# Substitutions in a nanobody designed against a Flexistipes phosphoesterase

The target is a phosphoesterase from Flexistipes, possibly just one domain of it: MRILIISDTHTDSIKKLPKKILAELSKADLVVHAGDYTDFRLYKELEEVAASFAGIKGNMDMQTEFQSVPDKMDFECGNYKIGISHGSGAPHNIISRLMYLHEATDIIIFGHTHSPAHEKVNGKTFINPGSLSQNRWRNDKTYAILEIDNGSYDLQIKNVEE

The starting binder is a 123-residue nanobody (VHH): QVQLVETGGGLVQAGGSLRLSCVASGGDTNFNNEGWFRQAPGKERDFVAGILVRFGITYYQDSVKGRFTISRDNAKNTVYLQMNSLKPEDTAVYYCKAFRSRGSGVGPAYEVWGRGTLVTVSS

Here is the predicted structure of the unmutated complex.
């Protein structure tokens, strides 16, 4: 199973996403968005074009329509328990907050920091795809491809310009 | 043309349970997403629970977490809402919704709503 993971897009249209992302959308079995779209029009467009879409909201997703969007999801895939949440709040204790939110998981997917990450902490794997928007912290736009088979996974964090 | 029909509503005392069913028929029933919404008198329609059909991913509004369970029987094209520990605040018309994306097939994305089933929770 091929999962496209994106986050912190900060745009109102799928057409404003990098062309590489549009190509990956068509290949993915599941598209995960870890929050901060920040326009609900982008949420709906992703839901419409993806083969399957798991979108959660972030701290900047304030439009009324986001009331119907969950702030976390937990699910199983290929013998892995996967949790998704944005990681809103102060960055300094984000890993601890994510562990508390997703106690019974193997893999935690988050966003918020705009920093790509693939780390193992206390037996849990943490994945941040980075951001598809430019901000004062980073100039690179990144996403992740998670491929899951029974009992194994492969993660690639990619720059849209490569 | 796809149709959704909700059943299982009714009157129940607080603390009781109900199970709602939503049967899909007619047309293409290969939905990506199904869910339950509710509308209390004088209020807007609110999200209750959803399921991503292919992967069985479930998600809930905070006010129903731990009390309500969404599930699906793929063979019957039926989605369920098991409602436990019901409160008077849960009184509403409950609607089933189904959604199909362009990415899962040929043609435009669409959504369809059921007609609703009334749930009344008495104190």
């Amino acid at each position: 199973m091929r999962i496209l993971i994106i986050s912190d897009t900060h745009t109102d249209s799928i057409k404003k996403l990098p062309k590489k992302i549009l190509a990956e959308l068509s290949k993915a079995d599941l598209v995960v968005h870890a929050g901060d779209y920040t326009d609900f029009r982008l949420y709906k467009e992703l839901e419409e074009v993806a083969a399957s879409f798991a979108g959660i909201k972030g701290n900047m997703d304030m439009q009324t329509e986001f009331q119907s969007v969950p702030d976390k999801m937990d699910f199983e895939c290929g013998n892995y328990k996967i949790g998704i949440s944005h990681g809103s709040g102060a960055p300094h204790n984000i890993i601890s907050r994510l562990m508390y939110l997703h106690e019974a998981t193997d893999i935690i997917i988050f966003g918020h920091t705009h920093s790509p990450a693939h780390e193992k902490v206390n037996g849990k794997t943490f994945i941040n795809p980075g951001s598809l928007s430019q901000n004062r912290w980073r100039n690179d736009k990144t996403y992740a491809i998670l491929e899951i088979d029974n009992g194994s996974y492969d993660l690639q964090i990619k720059n849209v310009e490569e | 043309q796809v149709q959704l029909v909700e059943t299982g509503g009714g009157l129940v005392q607080a603390g009781g349970s109900l199970r709602l069913s939503c049967v899909a028929s007619g047309g293409d029933t290969n939905f990506n997403n199904e869910g339950w919404f509710r509308q209390a008198p004088g209020k807007e329609r609110d999200f209750v629970a959803g399921i991503l059909v292919r992967f069985g991913i479930t998600y809930y509004q905070d006010s129903v977490k731990g009390r309500f369970t969404i599930s699906r029987d793929n063979a019957k094209n039926t989605v369920y809402l098991q409602m436990n520990s019901l409160k008077p605040e849960d009184t509403a018309v409950y609607y089933c919704k189904a959604f199909r994306s362009r990415g899962s097939g040929v043609g435009p994305a669409y959504e369809v709503w059921g007609r609703g089933t009334l749930v009344t929770v008495s104190s």

The site on the target includes an acidic helical stretch (E47, E48, V49), the loop after it (A50, A51) and neighbouring strands carrying M1, L30, S52, F53, M73 and F75. Numbering is sequential along each chain rather than following an antibody scheme.

The structures and binding effects here are computed, so treat them as plausible estimates rather than measurements. Each design is one substitution in the current lead, initially the starting nanobody, and is compared with it.

## G to W at position 103

The binder's G103, in CDR3, makes a backbone-to-backbone hydrogen bond with the target's V49. Tryptophan here is predicted to impair binding, and the design has no reliable bound pose. A large ring probably cannot fit where the chains run so close.

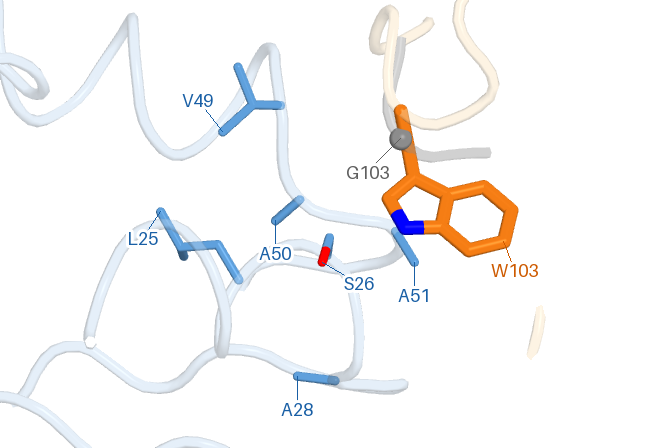
G to W at position 103 near the target's V49, A50 and A51, with the old side chain gray, the new one orange and target residues blue. Only one of the repeated predictions is pictured each time, with dashes for its possible hydrogen bonds; the discussion ignores those that don't recur across predictions.

## N to Q at position 33

N33, in the binder's CDR1, only grazes the target's E47. Glutamine is predicted to improve binding, and this design becomes the current lead.

Q33 hydrogen-bonds to the backbone of the target's F53, presumably because an extra methylene brings the amide within reach. Elsewhere, the binder's K97 gains a salt bridge with the target's E47, and the binder's E44 meets the target's Q67. Less favorably, the binder's L52 leaves A54, and its E111 approaches the like-charged E47.

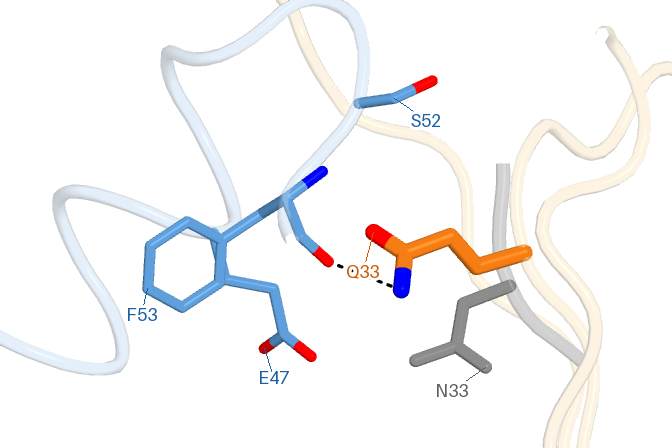
N to Q at position 33, with the target's E47, S52 and F53.

## Q to W at position 33

The binder's Q33 holds that hydrogen bond to the target's F53. Swapping in tryptophan is predicted to impair binding. W33 finds no lasting contact, and the K97 salt bridge goes too. The rigid ring seems unable to stand in for a flexible amide.

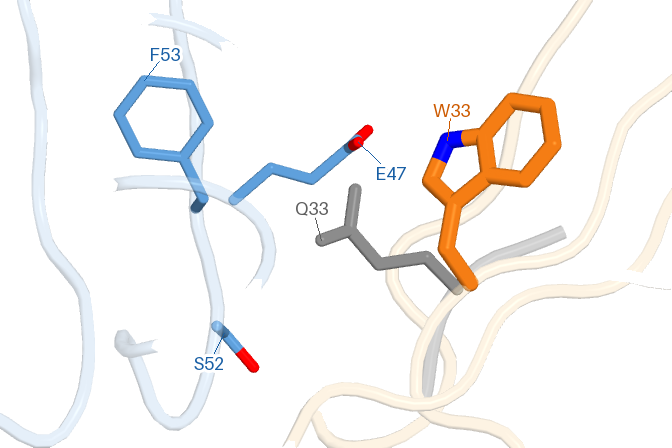
Q to W at position 33, with the target's E47, S52 and F53.

## Q to A at position 33

Here the same glutamine, bonded to the F53 backbone, shrinks to a methyl group. Binding is predicted to be impaired. A33 has no consistent target contact, and the binder loses both the K97 salt bridge and a backbone bond from G103 to the target's E48. Since large and small replacements both fall short, reach and polarity likely matter together.

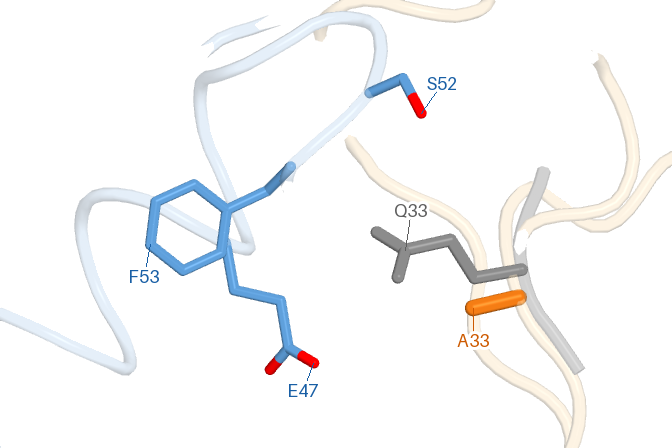
Q to A at position 33, with the target's E47, S52 and F53.

## G to I at position 103

In the current lead, the binder's G103 pairs with the backbone of the target's E48 and V49. The prediction for isoleucine is impaired binding.

I103 merely brushes V49, A50 and A51, while the binder's E44 and K97 lose their partners. As with tryptophan, a bulky side chain appears to obstruct backbone pairing.

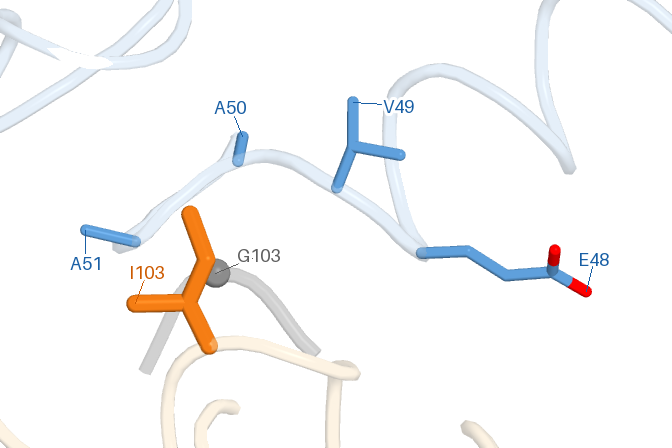
G to I at position 103, with the target's E48, V49, A50 and A51.

## F to N at position 55

The binder's F55, in CDR2, rests against the target's M1, D29 and S52. Asparagine is predicted to impair binding severely, and no dependable pose emerges. A small polar amide probably cannot replace the nonpolar packing beside M1.

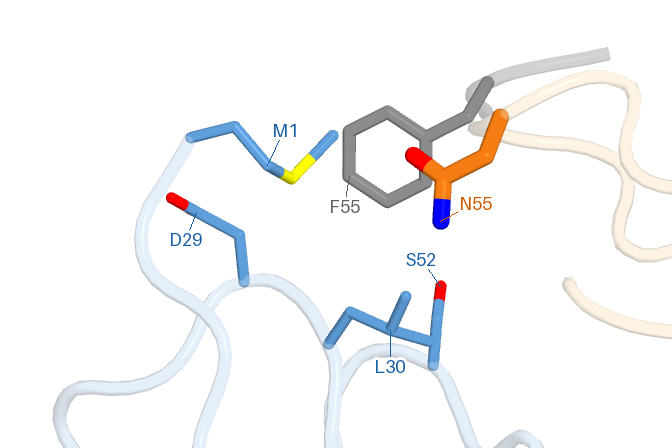
F to N at position 55, with the target's M1, D29, L30 and S52.

## R to Y at position 54

R54, in the binder's CDR2, forms a salt bridge with the target's D29. With tyrosine, predicted binding is essentially unchanged, and the current lead stays. Y54 makes no persistent contact, which suggests that the salt bridge contributes little, as is common for solvent-exposed charge pairs.

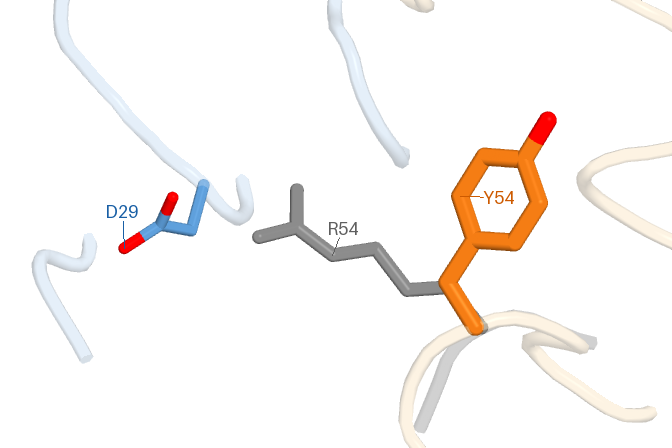
R to Y at position 54, with the target's D29.

## F to H at position 99

The binder's F99, in CDR3, lies against the target's E47 and E48. Histidine leaves predicted binding about level and is not kept. H99 touches E47 and hydrogen-bonds to its backbone, but G103 loses its bond to E48. The gain and loss may cancel.

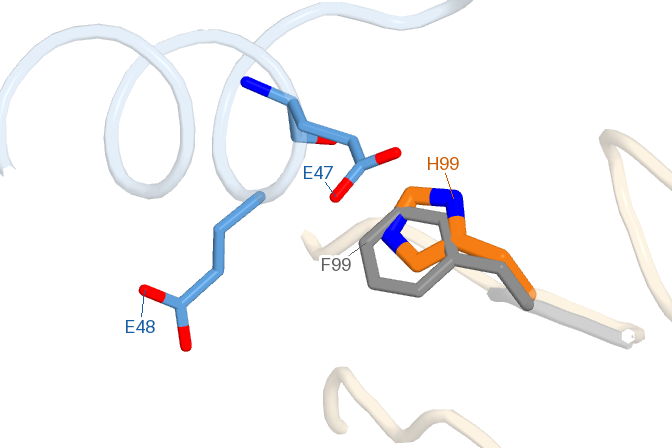
F to H at position 99, with the target's E47 and E48.

## F to L at position 55

The binder's F55 still contacts the target's M1, D29 and S52. Leucine is predicted to improve binding, so it joins Q33 in the current lead.

L55 keeps M1 and S52 and trades the charged D29 for the nonpolar L30, plausibly a better match for an aliphatic side chain. The R54 salt bridge disappears, another sign that it is dispensable.

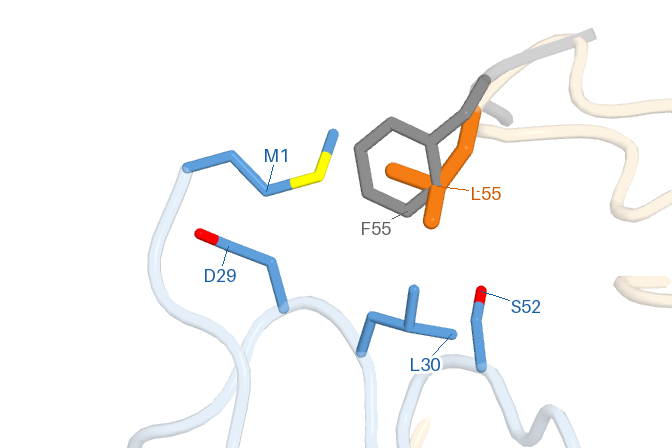
F to L at position 55, with the target's M1, D29, L30 and S52.

## R to A at position 102

R102, in the binder's CDR3, engages the target's E48 through a backbone hydrogen bond and a salt bridge. Trimming it to alanine is predicted to impair binding.

A102 retains the backbone bond but cannot pair charges, and G103 loses its bond to V49. Arginine may help hold the loop against the acidic helix.

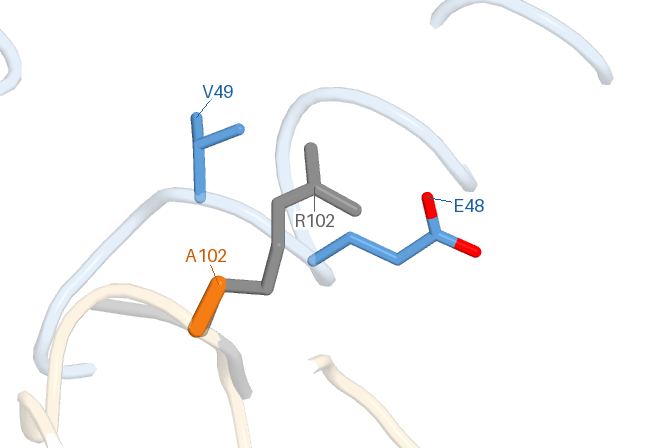
R to A at position 102, with the target's E48 and V49.

## L to I at position 55

The binder's L55 sits against the target's M1, L30 and S52. Its isomer is predicted to impair binding. I55 touches the same residues, so the contacts do not explain the difference.

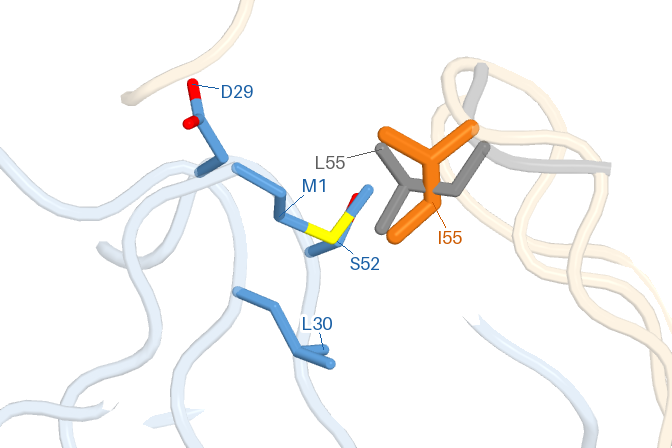
L to I at position 55, with the target's M1, D29, L30 and S52.

## F to L at position 99

The binder's F99 covers the target's E47 and E48. Leucine is predicted to improve binding greatly, making this design the current lead.

L99 contacts only E47, but the binder's Q33 now also packs against the target's F53, and its L52 against S52. Removing the flat ring, which histidine also has, may let the neighbouring loops settle closer.

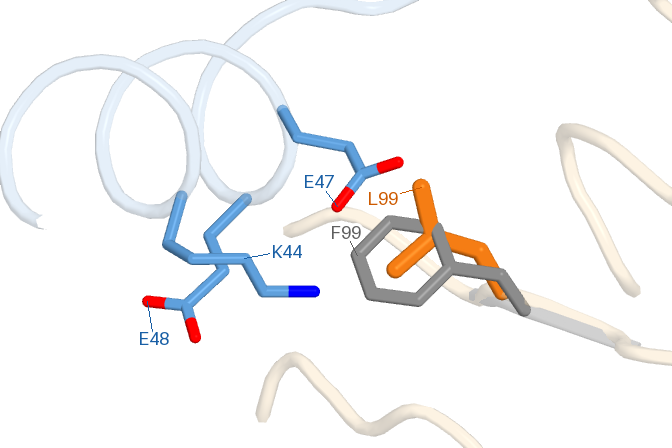
F to L at position 99, with the target's K44, E47 and E48.

## L to I at position 55, alongside L99

The binder's L55 still touches the target's M1, L30 and S52. In this background, isoleucine makes no clear difference to predicted binding, and it again reaches the same residues. Its earlier penalty may depend on context or reflect variation between predictions. Leucine stays.

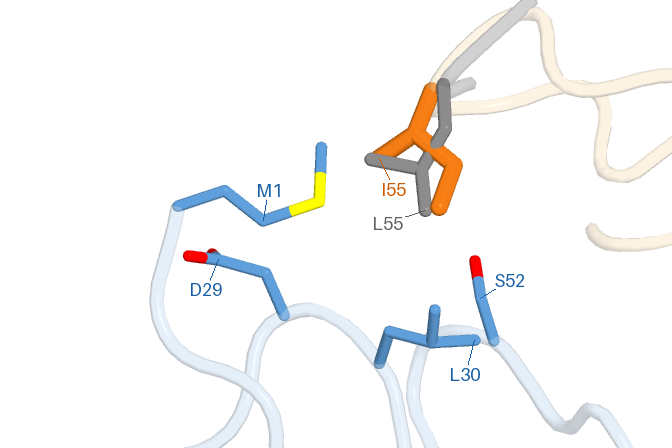
L to I at position 55, shown with the target's M1, D29, L30 and S52.

## N to F at position 32

N32, in the binder's CDR1, hydrogen-bonds to the backbone of the target's A51. Phenylalanine is predicted to impair binding sharply.

F32 hardly reaches A51, and the new packing by the binder's Q33 and L52 is lost. The ring cannot supply the hydrogen bond and may also push its neighbours away.

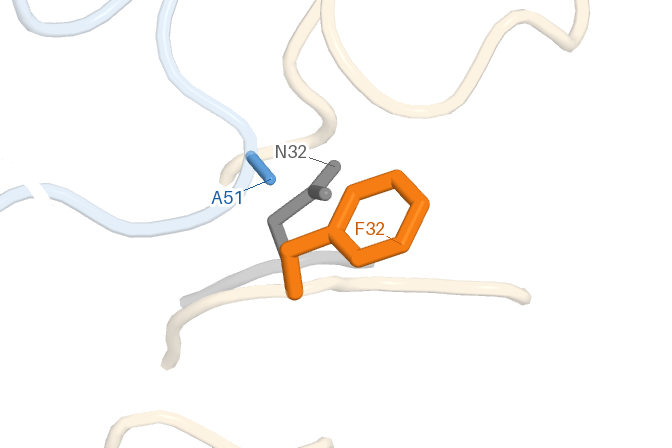
N to F at position 32, with the target's A51.

## N to I at position 32

This design replaces the same A51-bonded asparagine with a side chain nearer its own size. Binding is again predicted to be badly impaired.

I32 only skims the target's E47, A50 and A51. The binder's Q33 loses both its bond and its packing with F53, and L52 leaves S52. The missing amide, common to both replacements, is the likeliest cause.

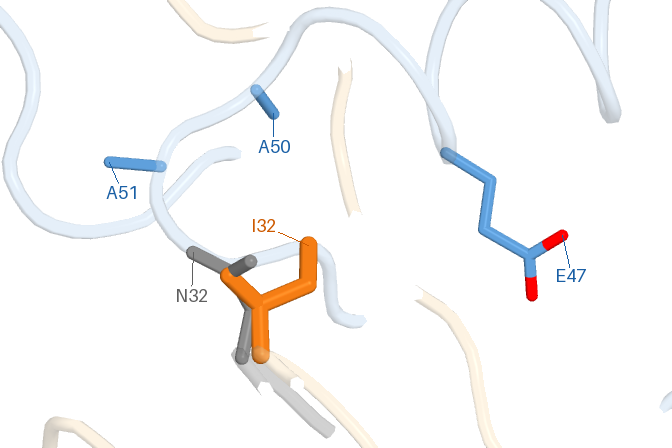
N to I at position 32, with the target's E47, A50 and A51.

## S to Y at position 104

S104, in the binder's CDR3, makes only glancing contact with the target's A51. Predicted binding holds roughly steady with tyrosine, which is not kept. Y104 just grazes A50 and A51, and the binder's L52 loses its contact with S52. This position probably lies at the rim, where added bulk gains little.

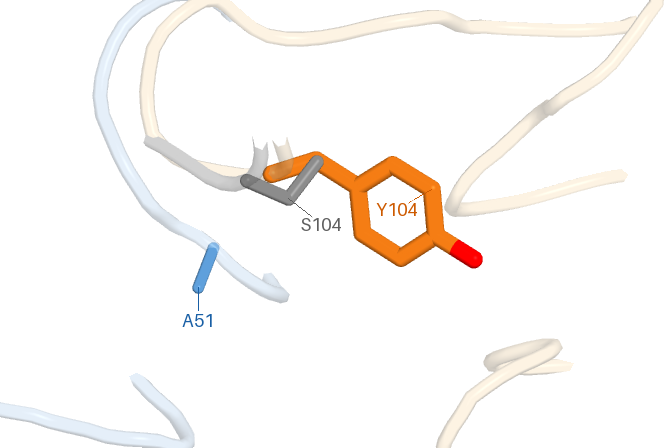
S to Y at position 104, with the target's A51.

## The final design

The best design carries N to Q at position 33, F to L at position 55 and F to L at position 99: QVQLVETGGGLVQAGGSLRLSCVASGGDTNFNQEGWFRQAPGKERDFVAGILVRLGITYYQDSVKGRFTISRDNAKNTVYLQMNSLKPEDTAVYYCKALRSRGSGVGPAYEVWGRGTLVTVSS

It is predicted to bind far better than the starting nanobody, with a confidently modelled interface.

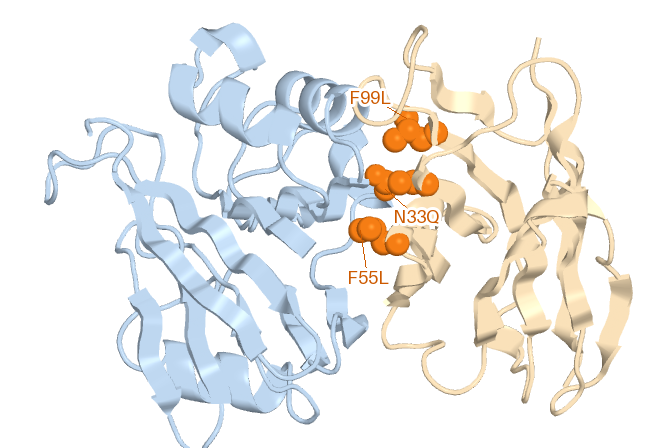
The final complex, with the target pale blue, the binder pale orange and the side chains that differ from the start as orange spheres.

## What this target wants from a binder

The predictions favor a binder that hydrogen-bonds to the target's backbone from E48 to F53. That means asparagine at binder position 32 for A51, glutamine at 33 for F53, and glycine at 103 for close pairing with V49. Arginine is preferred to alanine at 102, although only its backbone bond to E48 persists in the final model.

For packing, they favor leucine at 55, against the target's M1, L30 and S52, and leucine at 99, against E47. Binder positions 54 and 104 each tolerate tyrosine without predicted benefit. Avoid nonpolar replacements for the amides at 32 and 33, bulk at 103, and a small polar residue at 55.